# A nanobody against a Bacillales group-specific protein

The nanobody covers a mostly helical surface of its target, a group-specific protein from Bacillales. The site mixes acidic and basic side chains with a few nonpolar ones and takes in adjoining loop residues. The structures and outcomes here are all computed, and none comes from an assay.

Target sequence: MIPANIKVQIDEKALKQYIHEQLEQQIQHECLLVDVIKLAILLSMSQRFIEEEFLQDPRVRQFEVRKNKKRWYWYKETTEVIKQIIEDEWNK

Starting nanobody: QVQLQESGGGLVQAGGSLRLSCAASGTDVSDDSMGWYRQAPGKQREWVAGIGRRGNLFYADFVKGRFTISRDNAKNTVFLQMNSLKPEDTAVYYCNRDVRTRYSRDEPWGKGTQVTVSS

Backbone model:
């Protein structure tokens, strides 16, 4: 009886495509709420900067949710309004 | 010196409409973000709507499509069209510049215009 050697070859392109599809699906199942830390990461900004620029702004603050001394923001509404504020006020 | 004068308030039955005006002097309404605010008795002043320097429109979530902010640069005037009014909309309405600055820092406010919605 001859022992069989099995070599598994992985198509790197197909694997990368599969990983991209799984990550994209996970992003589409994104958070309903985000806290201040996550929001800063999503914006590529410091927590202090977003606090000063956005989180005290009533256009943003209306989407704040508080529980047990912690703050969250409705993800979709908050990111949409921040984008509109940037479009209106930045790049002068 | 910037001066802002609100008008157009009044008594209206629920479901009715009003159009508020904010006449400005000492500034161009097109050069700043402009906003509407309201204050009911015993409550803090709250932001209602805003129009940005580039014309983007912003509304508080409780507006739910009932109000429309606009401006007429030739008249240097900002408007708030209020439709489908509810008793909870009863308040003194104010306009002011720079939504962010006005919310976080004290600045002189006008006398406002009273809106009263009866049931």
């Amino acid at each position: 009886m001859i022992p069989a050697n099995i070599k598994v070859q992985i198509d790197e392109k197909a694997l990368k495509q599969y990983i991209h599809e799984q990550l994209e699906q996970q992003i589409q199942h994104e958070c309903l709420l985000v806290d201040v830390i996550k929001l800063a990461i999503l914006l590529s900004m410091s927590q202090r900067f977003i606090e000063e620029e956005f989180l005290q702004d009533p256009r943003v603050r209306q989407f704040e949710v508080r529980k047990n001394k912690k703050r969250w923001y409705w993800y979709k509404e908050t990111t949409e309004v921040i984008k509109q504020i940037i479009e209106d006020e930045w790049n002068k | 010196q910037v001066q802002l004068q609100e008008s157009g308030g009044g008594l209206v039955q629920a479901g009715g409409s009003l159009r508020l005006s904010c006449a400005a002097s000492g500034t161009d309404v097109s050069d700043d973000s402009m906003g509407w605010y309201r204050q009911a008795p015993g409550k803090q002043r709250e932001w209602v709507a805003g129009i940005g320097r580039r014309g983007n429109l912003f509304y508080a979530d409780f507006v739910k499509g009932r109000f429309t902010i606009s401006r007429d640069n030739a008249k240097n005037t900002v408007f708030l069209q209020m439709n489908s009014l509810k008793p909870e909309d009863t308040a003194v309405y104010y306009c002011n510049r720079d939504v962010r600055t006005r919310y976080s820092r004290d600045e002189p406010w006008g006398k406002g215009t009273q809106v009263t919605v009866s049931s």

Numbering runs sequentially along each chain, without an antibody scheme. At the outset, the binder's CDR2 loop lies along target residues Val81 to Lys92, its framework Trp47 rests on target Pro58 and Arg59, and its CDR3 reaches target Glu53, Asp57 and Glu89. Each variant is made from the parent, the best design so far, and compared with it. Edited residues always belong to the binder, and the partners they touch belong to the target.

## 1. Gly52 to Asp, Arg53 to Tyr

In CDR2, Gly52 grazes Asp88, while Arg53 hydrogen-bonds to Asp88 through its backbone and lies near the like-charged Lys92. This form of the binder is predicted to grip the target far less tightly. No reliable pose emerges. Adding a carboxylate and removing a positive charge beside Asp88 could both be unfavorable.

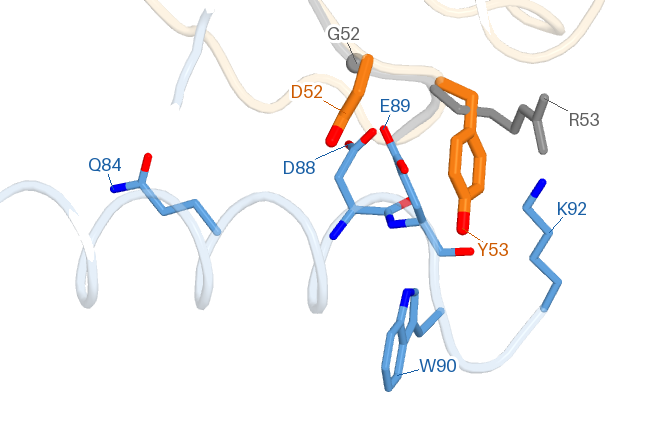
Gly52 to Asp and Arg53 to Tyr, overlaid on the parent's pose near Asp88, Glu89 and Lys92, with old side chains gray, new ones orange and target residues blue. Dashes in these pictures mark polar contacts in a single prediction; the text counts only contacts that most of the models share.

## 2. Asn56 to Thr, Thr101 to Ser

Asn56 in CDR2 packs against Asp88 and hydrogen-bonds to it through both backbone and side chain. Thr101 in CDR3 has no lasting partner. With these edits applied, predicted binding is enhanced, and the variant becomes the parent.

Thr56 keeps the same contacts, Ser101 has no steady ones, and Arg54 loses a bond to the Trp90 backbone. The branched threonine may steady the loop, but the contacts do not explain the gain.

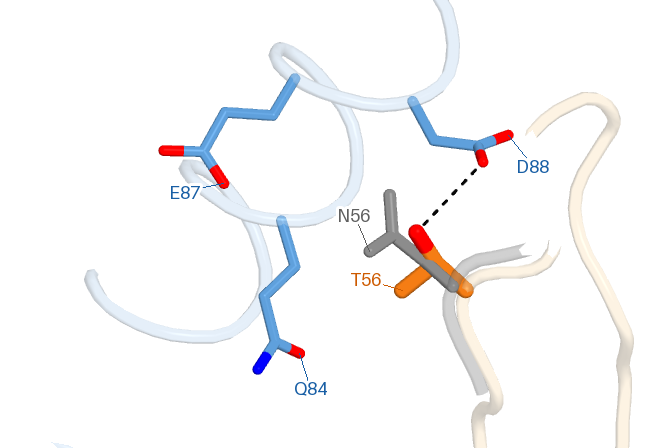
Asn56 to Thr beside target Gln84, Glu87 and Asp88.

## 3. Arg54 to His, Asp98 to Glu

Arg54 in CDR2 packs against Asp88, Asn91 and Lys92, with hydrogen bonds to Asp88 and the Asn91 backbone. Asp98 in CDR3 makes no steady contact. Carrying these edits, the binder is expected to be weaker than the parent.

His54 bonds to Asp88 and touches Lys92 but loses Asn91, and Glu98 finds no partner. The shorter, largely neutral histidine may lack the reach and charge that suit this spot.

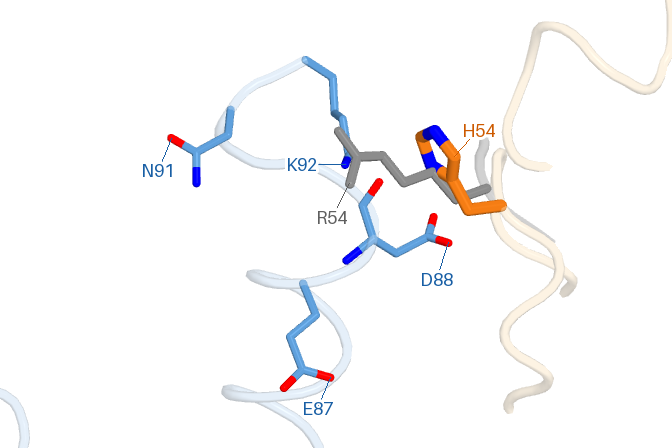
Arg54 to His among target Glu87, Asp88, Asn91 and Lys92.

## 4. Ser33 to Trp, Arg54 to Ala

Ser33 in CDR1 brushes Asp88 and Glu89, and Arg54 stretches from Asp88 to Lys92. For this pair, computed binding is much lower. The binder has no dependable placement. Tryptophan may crowd the two acids, while alanine gives up arginine's charge and packing surface.

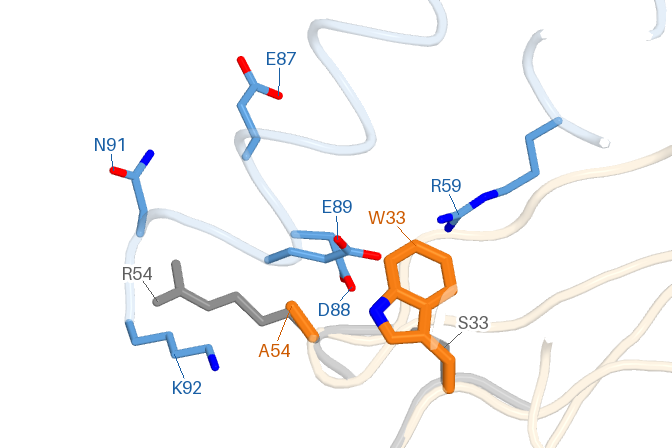
Ser33 to Trp and Arg54 to Ala, overlaid on the parent's pose near Asp88, Glu89 and Asn91.

## 5. Arg53 to Ser, Phe58 to Leu

Arg53 binds Asp88 through its backbone. Phe58, also in CDR2, lies on a patch formed by Arg59, Val81, Gln84 and Ile85. The edits yield a binder predicted to grip far less firmly than the parent. Its pose is uncertain. Leucine is hydrophobic but may not cover the patch as a flat ring does, and the lost charge at 53 could also matter.

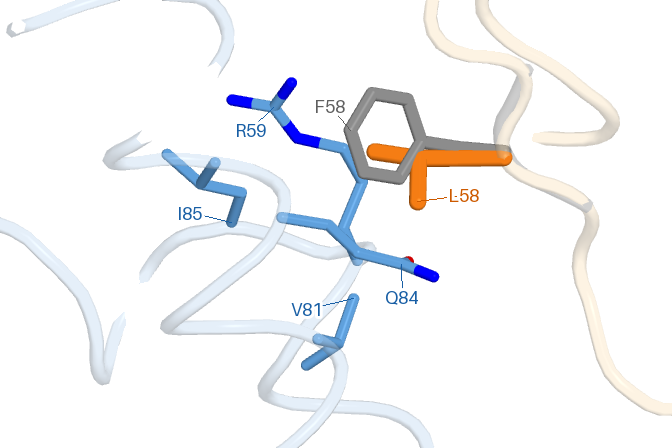
Phe58 to Leu, overlaid on the parent's pose against Arg59, Val81, Gln84 and Ile85.

## 6. Ser33 to Tyr, Asp98 to Pro

Ser33 sits at the edge of Asp88 and Glu89, and Asp98 has no regular partner. This form is modelled as gripping much less tightly. No convincing complex forms. A large ring at 33 may again be too bulky, or proline may distort the base of CDR3.

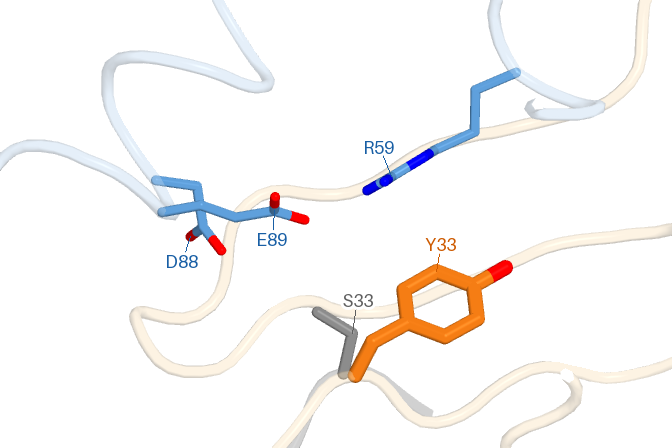
Ser33 to Tyr, overlaid on the parent's pose near Arg59, Asp88 and Glu89.

## 7. Phe58 to Trp, Arg100 to Thr

Phe58 covers the Val81 and Ile85 patch. Arg100 in CDR3 forms salt bridges with Glu53 and Glu89 and packs against Asp57, close to the like-charged Arg59. With both edits applied, predicted binding is greatly reduced. The model settles on no clear pose. Threonine cannot form those salt bridges, and tryptophan may overfill the patch.

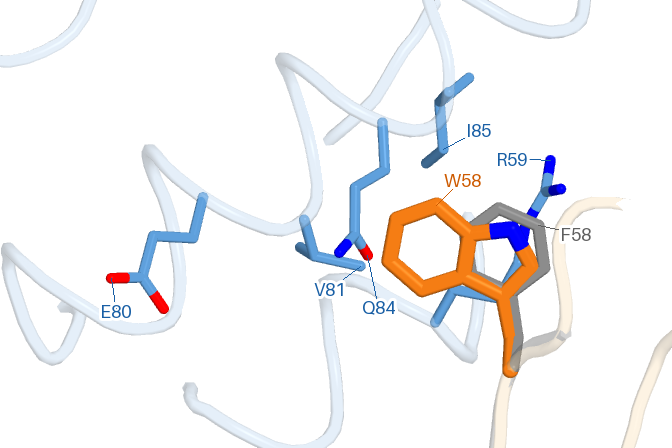
Phe58 to Trp, overlaid on the parent's pose against Arg59, Val81, Gln84 and Ile85.

## 8. Arg53 to His, Tyr59 to Met

Both CDR2 residues hydrogen-bond through their backbones, Arg53 to Asp88 and Tyr59 to Gln62. Carrying these edits, the binder is expected to be far weaker than the parent. It cannot be placed reliably. The new residues could in principle make the same bonds, so the cause may lie in charge or loop shape.

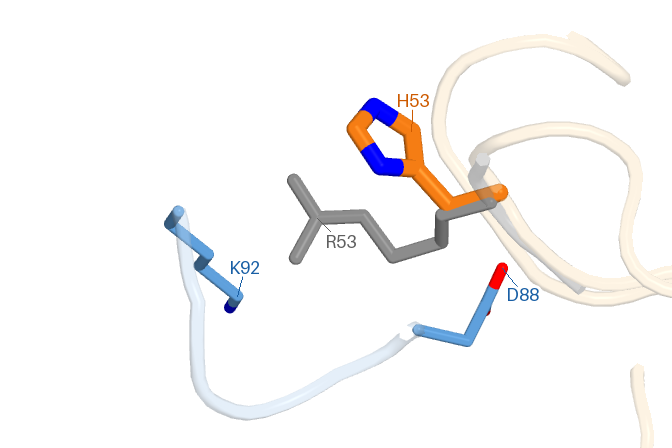
Arg53 to His, overlaid on the parent's pose near Asp88 and Lys92.

## 9. Val99 to Ile, Arg100 to Lys

Val99 only skims Pro58 in the parent, while Arg100 bridges Glu53 and Glu89 near Arg59. For this pair, computed binding is higher, and both edits are carried forward.

Ile99 packs against Pro58 and Arg59. Lys100 packs against Glu53 and Asp57 and keeps the Glu53 salt bridge, without the close approach to Arg59. Extra nonpolar contact and reduced repulsion are both plausible contributors.

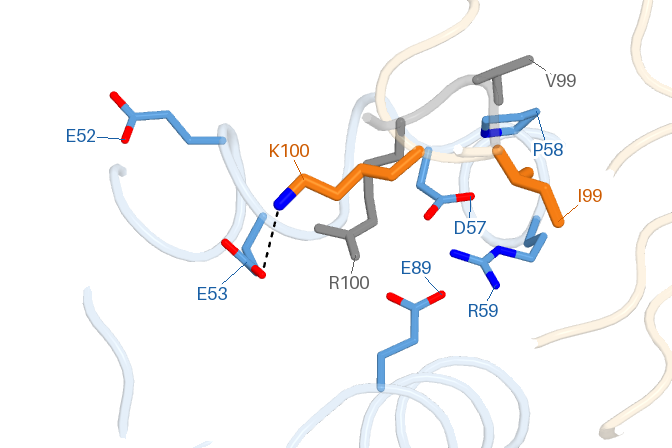
Val99 to Ile and Arg100 to Lys near target Glu53, Asp57, Pro58 and Arg59.

## 10. Gly52 to Arg, Arg53 to Phe

Gly52 lies just off Asp88. Arg53 bonds to Asp88 and now also packs against Lys92. The edits yield a binder predicted to hold the target far less firmly than the parent. No trustworthy pose results. Since the net charge is unchanged, the trouble may be a lack of room at 52 or a need for arginine specifically at 53.

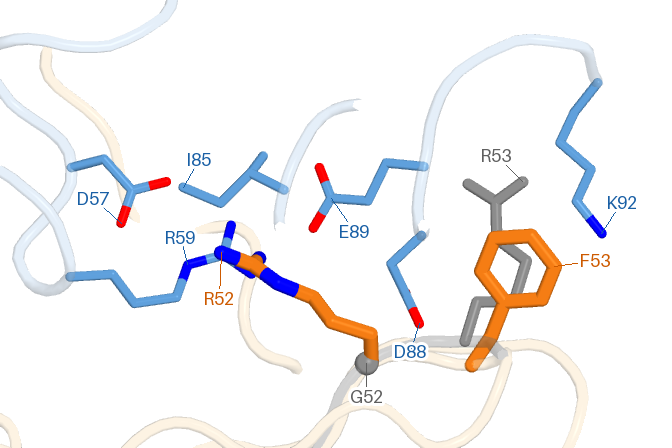
Gly52 to Arg and Arg53 to Phe, overlaid on the parent's pose near Ile85, Asp88, Glu89 and Lys92.

## 11. Asp98 to Gln, Ser104 to Tyr

Neither CDR3 residue touches the target consistently. This form is predicted to grip more tightly, and it becomes the parent.

Gln98 packs against Arg59, while Tyr104 makes no steady contact. Ser33 gains a hydrogen bond to Glu89, Arg54 packs against Asn91, and Lys100 bonds backbone to backbone with Asp57. In exchange, Ile99's packing and the Glu53 salt bridge are lost. Removing a negative charge may help CDR3 settle on this acid-rich surface, though a role for Tyr104 cannot be excluded.

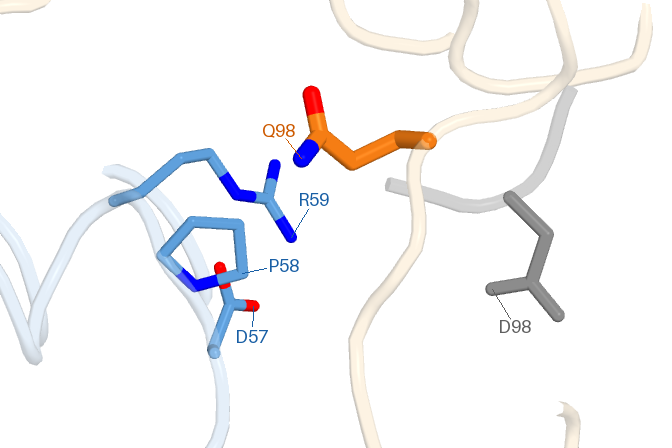
Asp98 to Gln beside target Asp57, Pro58 and Arg59.

## 12. Ile99 to Gly, Ser101 to Asp

Ile99 now only grazes Asp57 and Pro58, and Ser101 grazes Gln56. With these edits applied, modelled binding is reduced.

Gly99 makes only faint contacts, and Asp101 has no steady partner. Lys100 regains the Glu53 salt bridge but loses its backbone bond to Asp57, and Arg54 stops packing against Asn91. Glycine may loosen the loop, and the added acid may be unwelcome.

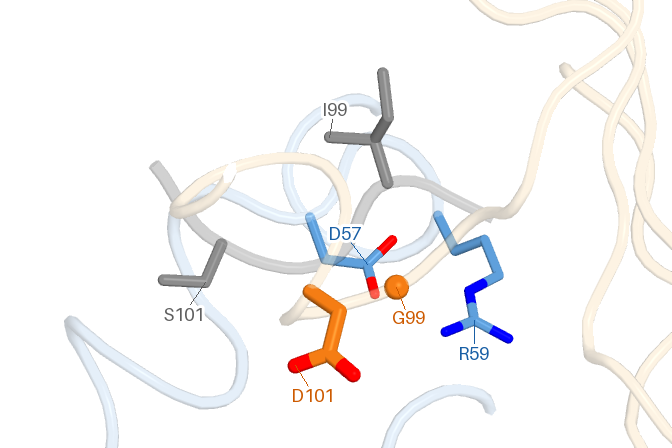
Ile99 to Gly and Ser101 to Asp near target Asp57 and Arg59, with the parent overlaid on the variant's pose.

## 13. Arg54 to Lys, Tyr59 to Val

Arg54 packs against and bonds to Asp88 and Asn91, and the Tyr59 backbone bonds to Gln62. Carrying these edits, the binder is expected to be about as strong as the parent, which is retained.

Lys54 keeps the Asp88 contacts and bonds to the Glu87 backbone in place of Asn91. Val59 only brushes Gln62, while Arg53 gains packing against Lys92 and Asp61 against Phe63. A long, positive side chain seems sufficient at 54, and the new contacts may offset the lost Gln62 bond.

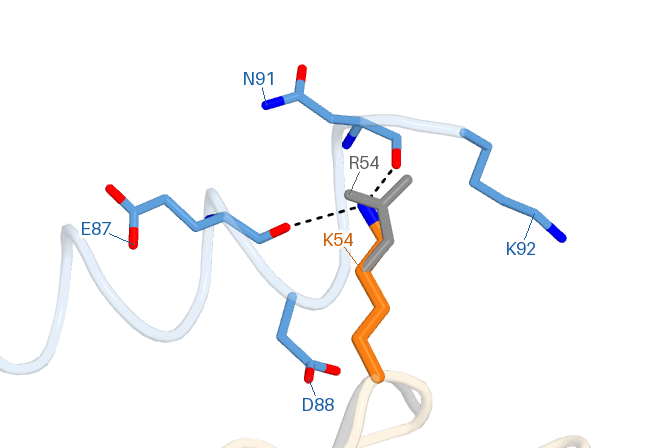
Arg54 to Lys among target Glu87, Asp88, Asn91 and Lys92.

## 14. Thr56 to Val, Phe58 to Gln

Thr56 hydrogen-bonds to and packs against Asp88, and Phe58 covers Arg59, Val81, Gln84 and Ile85. For this pair, predicted binding is much lower.

Val56 leaves Asp88 for Gln84. Gln58 touches Arg59 and bonds to Gln84 but abandons Val81 and Ile85. Arg54's packing and Ser33's bond to Glu89 also disappear, while Arg53 and Lys100 gain bonds to the target backbone. These apparently cannot replace the threonine hydroxyl and the aromatic ring together.

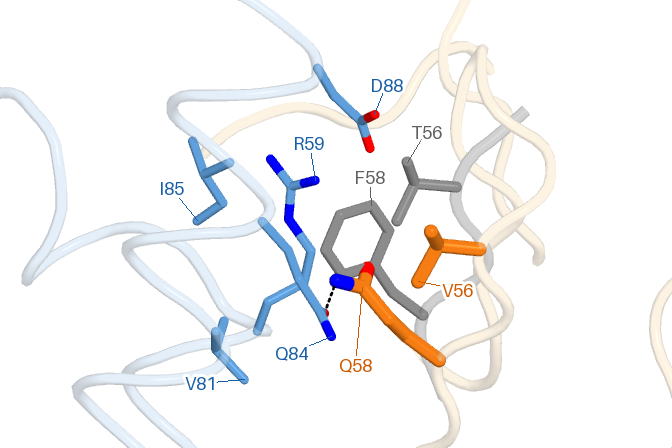
Thr56 to Val and Phe58 to Gln near target Val81, Gln84, Ile85 and Asp88.

## 15. Ile99 to Glu, Arg102 to Ala

Ile99 lightly touches Asp57 and Pro58, and Arg102 in CDR3 lightly touches Gln56. The edits yield a binder modelled as gripping far less firmly than the parent. No well-defined pose appears. Both make CDR3 more negative, which probably suits the nearby target acids poorly.

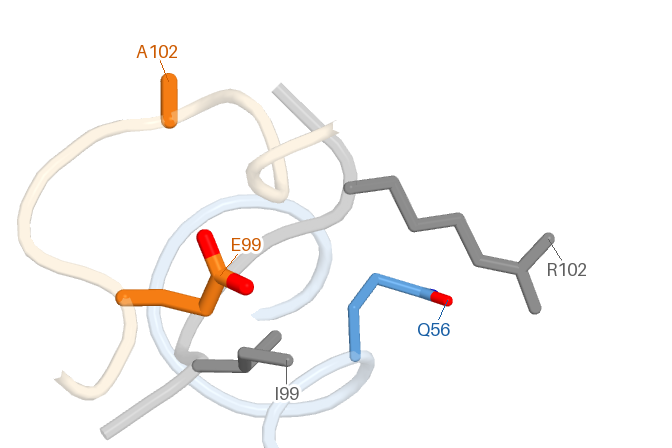
Ile99 to Glu and Arg102 to Ala, overlaid on the parent's pose near Gln56.

## 16. Phe58 to Leu, Arg102 to Tyr

Phe58 sits on its nonpolar patch, and Arg102 skims Gln56. This form is predicted to grip much less tightly. Its placement is unresolved. Leucine at 58 has now accompanied two large losses, which suggests that the ring matters, although the second edit again removes an arginine.

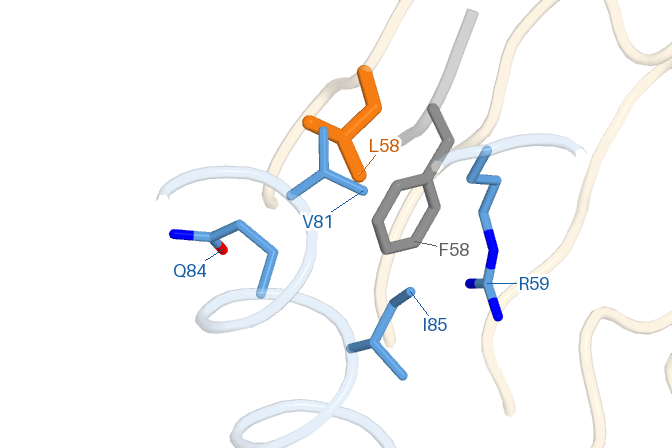
Phe58 to Leu against target Arg59, Val81, Gln84 and Ile85.

## 17. Gly55 to Lys, Arg102 to Asn

Gly55 in CDR2 brushes Asp88, and Arg102 brushes Gln56. With these edits applied, expected binding is sharply reduced.

The pose shifts, leaving Lys55 without a steady partner and Asn102 still just touching Gln56. The backbone bonds from Tyr59 to Gln62 and from Lys100 to Asp57 are lost, as is Arg54's packing against Asn91. The CDR2 turn may need glycine, or Arg102 may matter more than its slight contact suggests.

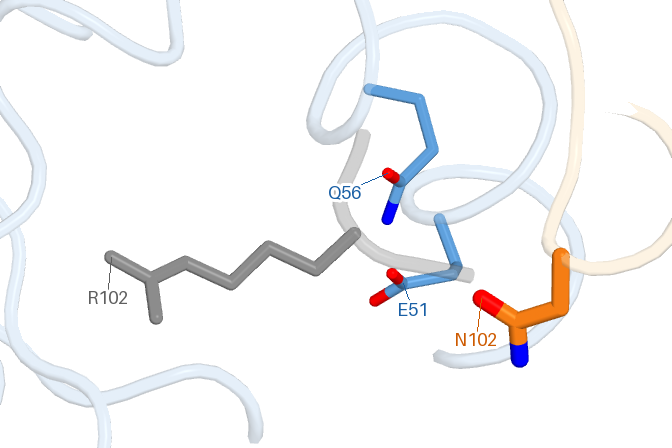
Arg102 to Asn near target Glu51 and Gln56, with the parent overlaid on the variant's pose.

## The resulting design

The best design is variant 11, which has a confidently modelled interface and is predicted to bind far better than the start. It carries Asn56 to Thr, Asp98 to Gln, Val99 to Ile, Arg100 to Lys, Thr101 to Ser and Ser104 to Tyr.

Final sequence: QVQLQESGGGLVQAGGSLRLSCAASGTDVSDDSMGWYRQAPGKQREWVAGIGRRGTLFYADFVKGRFTISRDNAKNTVFLQMNSLKPEDTAVYYCNRQIKSRYYRDEPWGKGTQVTVSS

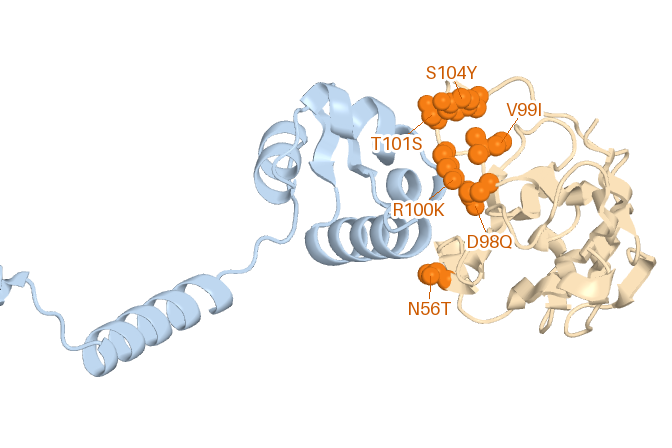
The final complex, with the target pale blue, the binder pale orange and side chains that differ from the start as orange spheres.

## What this target wants

Because the edits come in pairs, preferences at single positions are inferences. The predictions favor a CDR2 wrapped around target Asp88, with arginine at binder position 53, arginine or lysine at 54, and a small hydrogen-bonding side chain such as threonine at 56. Binder Phe58 covers target Val81 and Ile85, Trp47 rests on target Pro58 and Arg59, and the backbones at binder positions 59 and 61 hold target Gln62.

In CDR3, they favor neutral glutamine at 98 against target Arg59, a branched nonpolar residue at 99, and lysine at 100, which in the best design engages target Asp57 and Glu89.

They disfavor bulky rings at binder position 33, replacing Gly52, Gly55 or Phe58, removing Arg53 or Arg102, and adding acidic residues near the target's carboxylates.